Mutations in an antibody Fv against a molybdopterin synthase subunit

The target was the molybdopterin synthase sulfur carrier subunit from Actinomycetes.

Target sequence: MTVQLTIRYFAAARAAAGTDEQIIAVEPGTTIAALVDRLGADKPELAKVLQRCSFLLDGVATRDRDTLLDGAGSVDVLPPFAGG

Starting Fv, numbered sequentially along each chain: VH: QVQLVESGGGVVRPGRSLRLSCAASGFTSSSNAMNWVRQAPGKGLEWVAYISSKGGRKYYRDSVKGRFTISRDDSKNTLYLQMNSLRTEDTAVYYCARYQQDSDSDDGGIIFRQVWGLGTTVTVSS VL: DIVMTQSPLSLSVTPGEPASISCRSSQSLLYGDINSFLDWYLQKPGHSPQLLIYLAYRRASGVPDRFSGSGSGTEYTLKISRVEAEDVGVYYCMQRFDYKTTFGQGTKLEIK

Predicted structure:
Amino acid sequence: MTVQLTIRYFAAARAAAGTDEQIIAVEPGTTIAALVDRLGADKPELAKVLQRCSFLLDGVATRDRDTLLDGAGSVDVLPPFAGG
Amino acid sequence: QVQLVESGGGVVRPGRSLRLSCAASGFTSSSNAMNWVRQAPGKGLEWVAYISSKGGRKYYRDSVKGRFTISRDDSKNTLYLQMNSLRTEDTAVYYCARYQQDSDSDDGGIIFRQVWGLGTTVTVSS
Amino acid sequence: DIVMTQSPLSLSVTPGEPASISCRSSQSLLYGDINSFLDWYLQKPGHSPQLLIYLAYRRASGVPDRFSGSGSGTEYTLKISRVEAEDVGVYYCMQRFDYKTTFGQGTKLEIK
């Protein structure tokens, strides 16, 4: 019933998370919003960074935080990348 | 080195079927989402289909929906495109492509990598 | 579908001179006010596409610094500060803001 997701963190999100990636199990029907809350629950610095991140579901940018994670294998967490 | 090699193209009449394969080599243990992109002779690039890293999400361009099926067999490190009810407008070079975000270990930043295959040609003509 | 419109569709450039290619999207590719999901590709004659720029402005590995990207929202630009012979080919912008990735029509760059 649970779905295993690979969460991949980049740049400031990686620093705040303390890891490059983690594997988590989520229940069917879990939204991106619920995932974000869960990832930051015990890590205040990560929670702050996550507020300003883009989320990619298996490489697809996904803005609607009510989007279900069902069928996804990975989530990329991209903080802002300053222009060059 | 990650490499993608497509095969299975050919010349067929309208209404026939072909199955394209995309063999991957040099992958790390992580699965990635994969795409098929095509290019008609003298034309631009056109996305065809997408499959998520675990295969649980599949998307198709409208003109191929119901006729094409994308699939993957991770034990063989191979991506497939089953093309049924082929039409002349499906004539193209078909590429498989892998999109990957990687971390730059030196500065903690991001490197976006794409790997495209060499292409396989599908010609649908009467 | 997000429609991507490139201009010009063809460029003829003297070596050493600059080139500029525009890409307009039918809707914003800016994720909130955070990142723009717009990439640039070069397809050299007889080759598959290769990534030049991702997230509107970041150069891919191995891409010379004469290539730069700019823009936000619905308007994006690829610039080549000094065109070299190896830059010949067709340039595409692509959005990955949606699962239905779409490409511009392509801009063919030739040397005068």

Every structure and every verdict on binding here came from prediction, and none was measured.

1. The first mutant, heavy-chain p.Gly108Asp, came out ahead in the prediction and became the working design. In CDR-H3, the glycine had made a backbone-to-backbone hydrogen bond with target Ala11, whereas the aspartate only grazed target Ala11 and Phe81. Those contacts did not explain the gain.

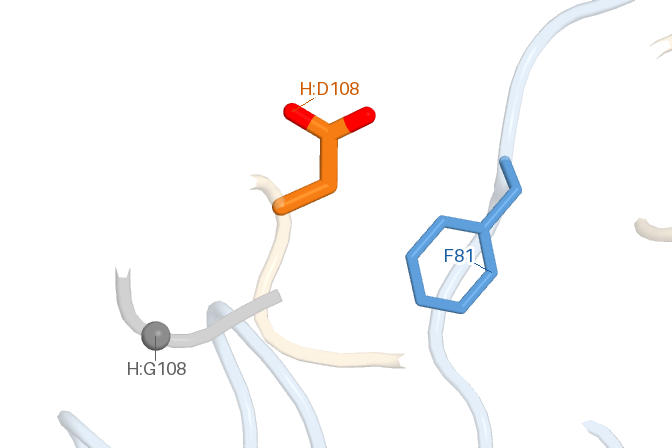
Heavy-chain p.Gly108Asp near target Phe81, with the earlier binder overlaid on the new pose, the old residue in gray, the new in orange and the target in blue. Here and below, any dashes link polar atoms that lie close in one sampled model; the text counts only contacts that most of the models share.

2. With heavy-chain p.Gly109Leu + light-chain p.Phe37Ser, predicted binding was far weaker, and the pair was dropped. Gly109 in CDR-H3 had just brushed target Ala11, while Phe37 in CDR-L1 had rested on target Ser54, Leu56, Ala61 and Leu78. The mutant could not be placed reliably on the target. Serine may have left that largely nonpolar patch uncovered, or leucine may have strained its loop, but the two effects could not be separated.

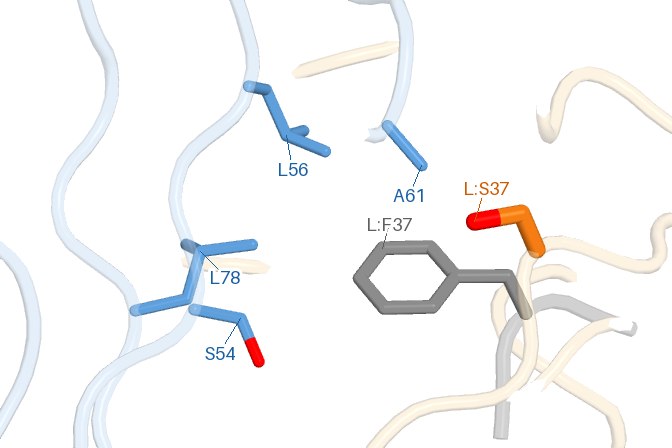
Light-chain p.Phe37Ser with target Ser54, Leu56, Ala61 and Leu78.

3. Light-chain p.Arg58Ser, in CDR-L2, was computed to be unfavorable and was not kept. The arginine had lain against target Phe81, whereas serine made only glancing contact with target Phe81, Ala82 and Gly83. A salt bridge from light-chain Asp33 to target Arg52 also went, among other changes. Serine was probably too short to cover the aromatic ring.

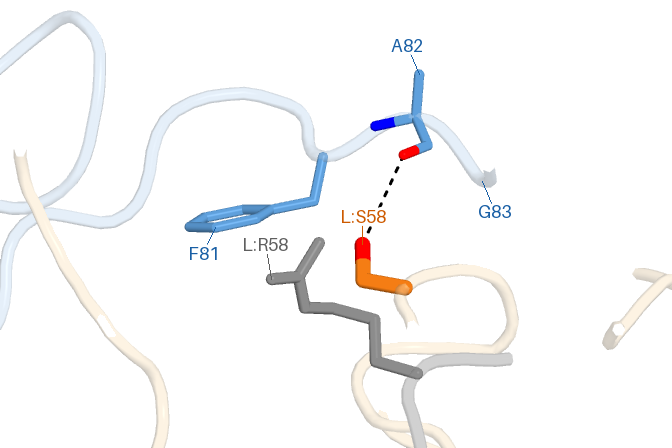
Light-chain p.Arg58Ser with target Phe81, Ala82 and Gly83.

4. Light-chain p.Arg58Lys came out far behind in the prediction, so arginine stayed. Lysine kept the positive charge but scarcely reached target Phe81, suggesting that arginine's flat guanidinium group suited the ring better. The salt bridge to target Arg52 went again, and heavy-chain Ile110 left target Leu78. Why lysine fared worse than serine was not clear from the contacts.

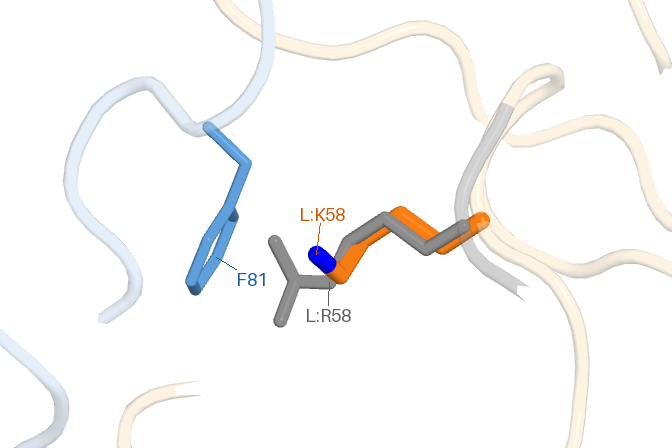
Light-chain p.Arg58Lys beside target Phe81.

5. With light-chain p.Phe97Leu, the modelled interaction got stronger, and the mutation joined the working design. This CDR-L3 residue still leaned on target Arg63, although its backbone no longer hydrogen-bonded to it. An aromatic ring was apparently unnecessary there. The salt bridge from light-chain Asp33 to target Arg52 disappeared here too, so its loss alone was unlikely to explain the previous two results.

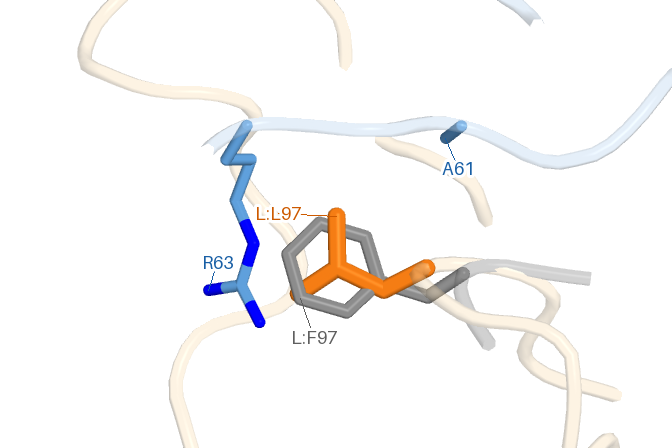
Light-chain p.Phe97Leu with target Ala61 and Arg63.

6. Heavy-chain p.Gln101Tyr + p.Asp108Asn was computed to be favorable, and both CDR-H3 mutations were carried forward. Gln101 had contacted target Phe10 and Leu56, with a hydrogen bond from its backbone to target Arg8. Tyrosine gave up that bond but reached target Leu78 as well. Asp108 had skimmed target Ala11, and asparagine held no lasting contact. Elsewhere, light-chain Arg96 gained a hydrogen bond to the backbone of target Gly59. A ring spanning three hydrophobic side chains was a plausible source of the gain, though neither mutation was tested alone.

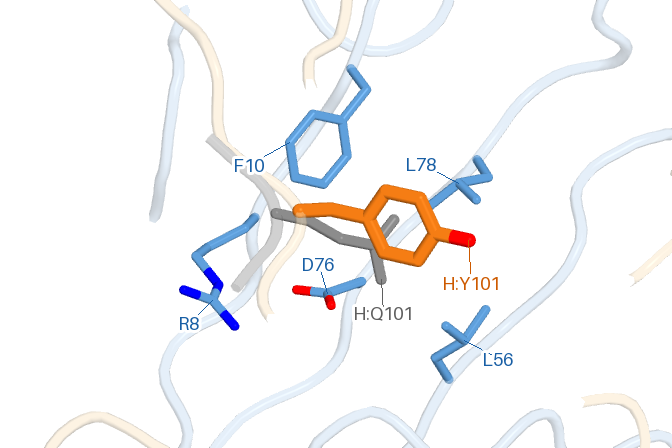
Heavy-chain p.Gln101Tyr with target Arg8, Phe10, Leu56, Asp76 and Leu78.

7. The mutant carrying heavy-chain p.Ile110Arg + light-chain p.Phe37Leu was far less likely to bind, by the model, and was set aside. Ile110 in CDR-H3 had nestled against target Phe10, Leu78 and Phe81, but arginine found no stable partner. At light-chain position 37, leucine retained target Leu56 and Ala61 and lost Ser54. A charge facing a hydrophobic surface and a smaller side chain in CDR-L1 could each have contributed.

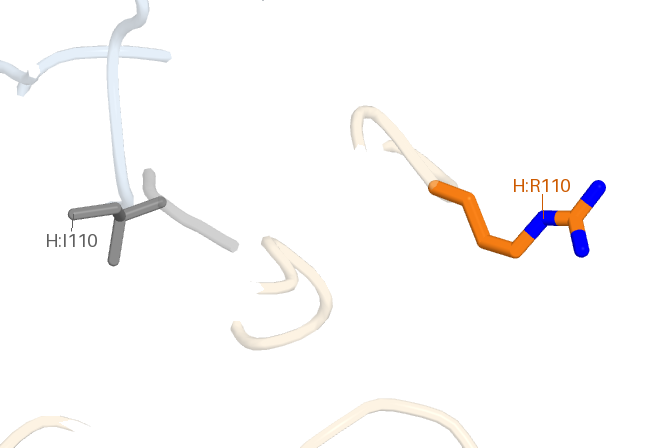
Heavy-chain p.Ile110Arg, with the earlier binder overlaid on the new pose and no target residue near enough to draw.

8. Heavy-chain p.Tyr101Trp + light-chain p.Tyr31Phe made predicted binding much weaker, leaving the working design unchanged. Tryptophan still covered target Phe10, Leu56 and Leu78, and its backbone bonded to target Arg8. In CDR-L1, phenylalanine preserved the packing on target Ser54, Ala61, Thr62 and Arg63 but lost tyrosine's hydrogen bonds to the backbone of target Phe55 and Thr62. The missing hydroxyl was a likely cause, although tryptophan's bulk could not be excluded.

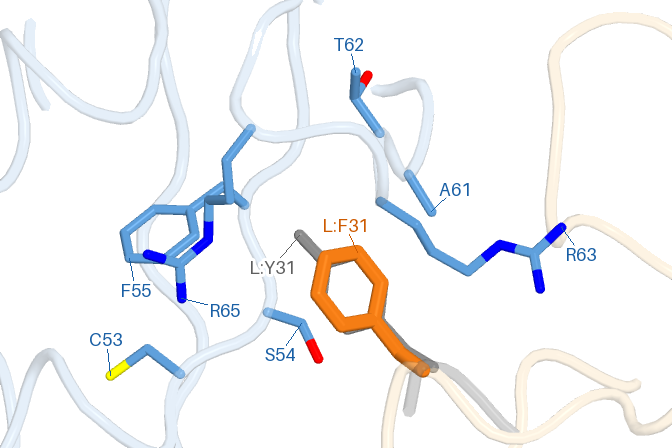
Light-chain p.Tyr31Phe among target residues including Ser54, Phe55, Thr62 and Arg63.

9. On its own, light-chain p.Tyr31Leu was computed to be strongly unfavorable, and tyrosine was retained. Leucine touched target Ser54 and Arg63, but no longer Ala61 or Thr62, and it could form neither hydrogen bond to the target backbone. A new bond from light-chain Gln27 to target Arg63 evidently did not compensate. The site seemed to suit a long ring with a polar tip.

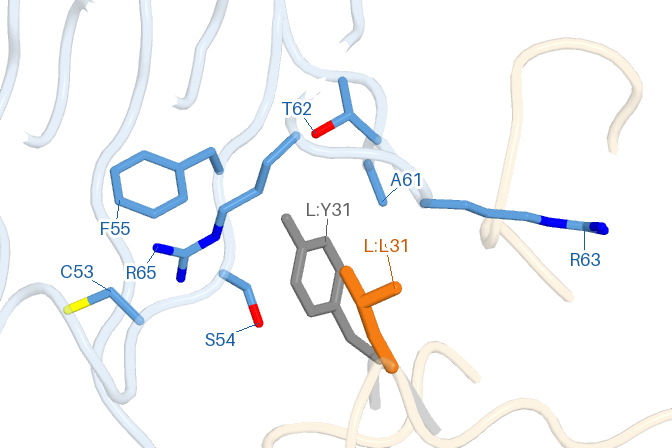
Light-chain p.Tyr31Leu among target residues including Ser54, Phe55, Ala61, Thr62 and Arg63.

10. After light-chain p.Asn35Gly, the modelled interaction got far weaker, and the mutation was discarded. This CDR-L1 asparagine had hydrogen-bonded to target Ser54 and to the backbone of target Pro79 and Phe81. Glycine made no persistent contact. An amide can both donate and accept hydrogen bonds, and losing that small network probably outweighed the new bonds that appeared on the heavy chain.

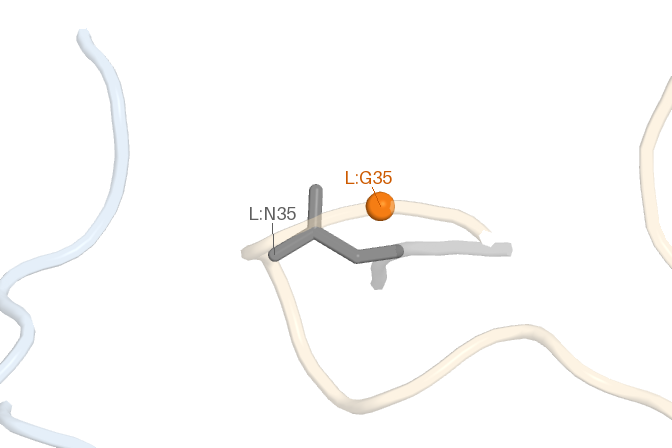
Light-chain p.Asn35Gly, with the earlier binder overlaid on the new pose and no target residue within drawing distance.

11. Heavy-chain p.Gly56Gln + light-chain p.Leu30Gln came out about level in the prediction, and neither was adopted. In CDR-H2, Gln56 settled against target Gly71, which the glycine had only brushed. In CDR-L1, Gln30 gave up leucine's faint contact with target Arg63. Both positions looked peripheral, although opposing effects might have cancelled.

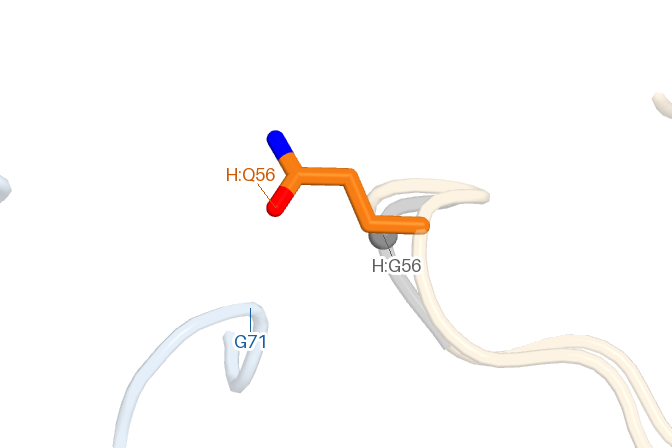
Heavy-chain p.Gly56Gln beside target Gly71.

12. Light-chain p.Phe37Arg left the Fv far less likely to bind, by the model, so phenylalanine remained. Its ring had covered target Ser54, Leu56 and Ala61, of which arginine kept only Leu56. The pose shifted, with heavy-chain Tyr101 losing target Phe10 and Leu78, and heavy-chain Ile110 losing target Phe81. A charge on this nonpolar patch appeared to unsettle the packing of both chains.

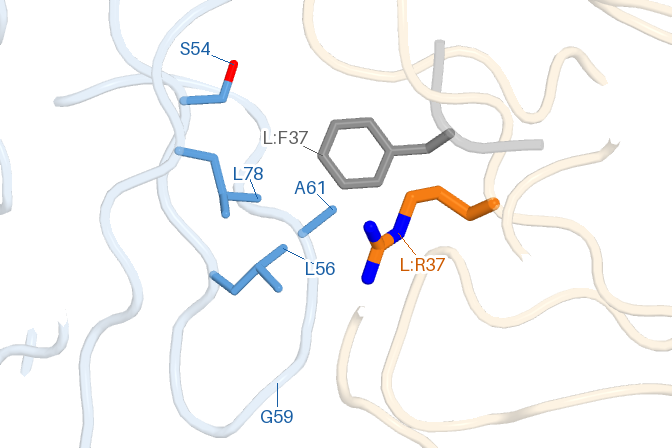
Light-chain p.Phe37Arg with target Ser54, Leu56, Gly59, Ala61 and Leu78.

13. For heavy-chain p.Asp107Gly, predicted binding was essentially unchanged, and the working design stood. The CDR-H3 aspartate had formed a salt bridge with target Arg14, which glycine hardly reached. That charge pair apparently added little, as often happens when water competes for both partners.

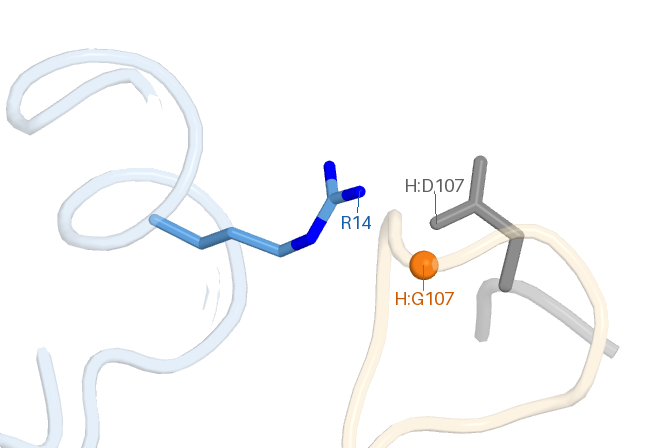
Heavy-chain p.Asp107Gly beside target Arg14.

14. Light-chain p.Arg96Thr, in CDR-L3, was computed to be roughly neutral and was not taken forward. Arginine's hydrogen bond to the backbone of target Gly59 gave way to a slight touch on target Ala61, while light-chain Leu55 picked up target Leu78. Either the bond was dispensable or the new packing offset its loss.

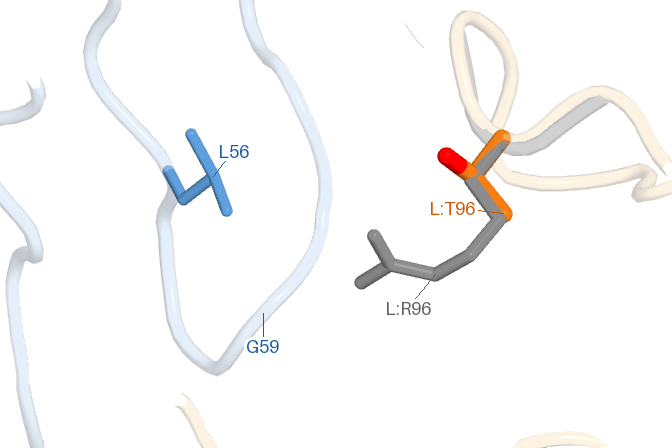
Light-chain p.Arg96Thr with target Leu56 and Gly59.

15. Light-chain p.Asn35Val fell far behind in the prediction and was rejected. Valine merely grazed target Ser54 and Pro80, making none of asparagine's hydrogen bonds to target Ser54, Pro79 and Phe81. Since valine is close to asparagine in size, this result and the glycine mutant together pointed to the polar amide as the feature that mattered.

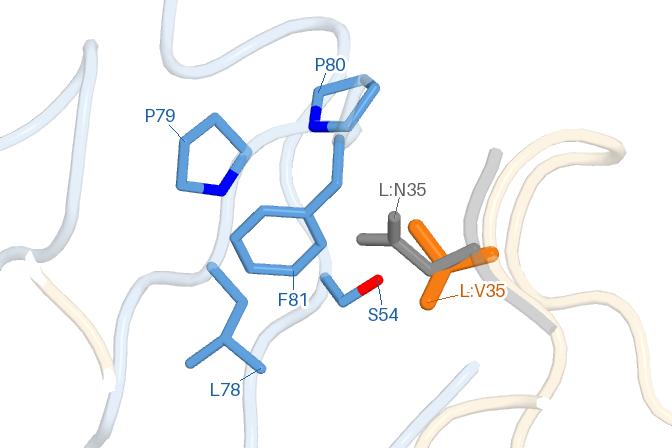
Light-chain p.Asn35Val with target Ser54, Leu78, Pro79, Pro80 and Phe81.

16. With light-chain p.Tyr31Phe + p.Tyr57Leu, the modelled interaction got much weaker, and the pair was not kept. In CDR-L2, leucine sat against target Gly83 as the tyrosine had. Phe31 lay on target Ser54, Phe55, Thr62 and Arg63, but again lacked the hydrogen bonds to the target backbone. Their loss was common to every mutant at light-chain position 31, which implicated the hydroxyl, although phenylalanine was never tested alone.

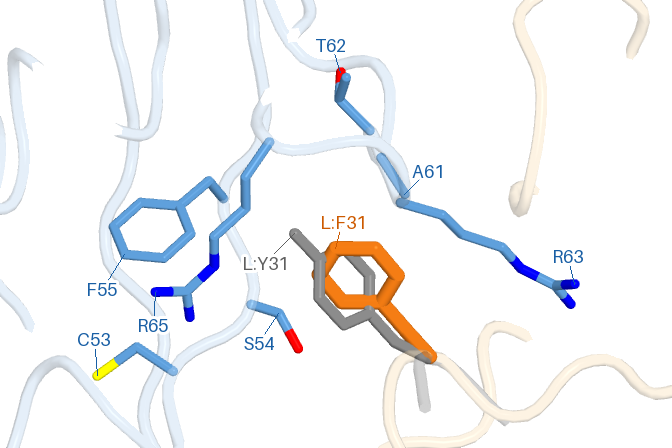
Light-chain p.Tyr31Phe with nearby target residues including Ser54, Phe55, Thr62 and Arg63.

The best design overall was mutant 6, which came out far ahead of the start in the prediction and had a confidently modelled interface. It differed from the start by heavy-chain p.Gln101Tyr + heavy-chain p.Gly108Asn + light-chain p.Phe97Leu.

Final sequence: VH: QVQLVESGGGVVRPGRSLRLSCAASGFTSSSNAMNWVRQAPGKGLEWVAYISSKGGRKYYRDSVKGRFTISRDDSKNTLYLQMNSLRTEDTAVYYCARYQYDSDSDDNGIIFRQVWGLGTTVTVSS VL: DIVMTQSPLSLSVTPGEPASISCRSSQSLLYGDINSFLDWYLQKPGHSPQLLIYLAYRRASGVPDRFSGSGSGTEYTLKISRVEAEDVGVYYCMQRLDYKTTFGQGTKLEIK

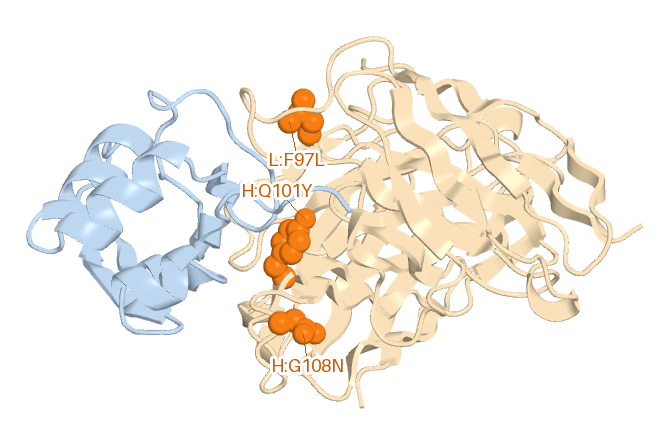
The whole final complex, with the target in pale blue, the binder in pale orange and the side chains that differed from the start as orange spheres.

The predictions favored a binder that covered target Phe10, Leu56, Ala61, Leu78 and Phe81 with aromatic or aliphatic side chains, here heavy-chain Tyr101 and Ile110 and light-chain Phe37. Alongside these, they favored polar groups that reached the target backbone: the hydroxyl of light-chain Tyr31 for target Phe55 and Thr62, and the amide of light-chain Asn35 for target Pro79 and Phe81. Arginine was preferred at light-chain position 58, against target Phe81, and leucine over phenylalanine at light-chain position 97, against target Arg63.

The model was more tolerant at heavy-chain positions 107 and 108 and light-chain position 96. What it disfavored was replacing light-chain Tyr31, Asn35 or Arg58, or putting a positive charge at light-chain position 37. On the evidence of paired mutations only, it also argued against shrinking light-chain Phe37 or placing arginine at heavy-chain position 110.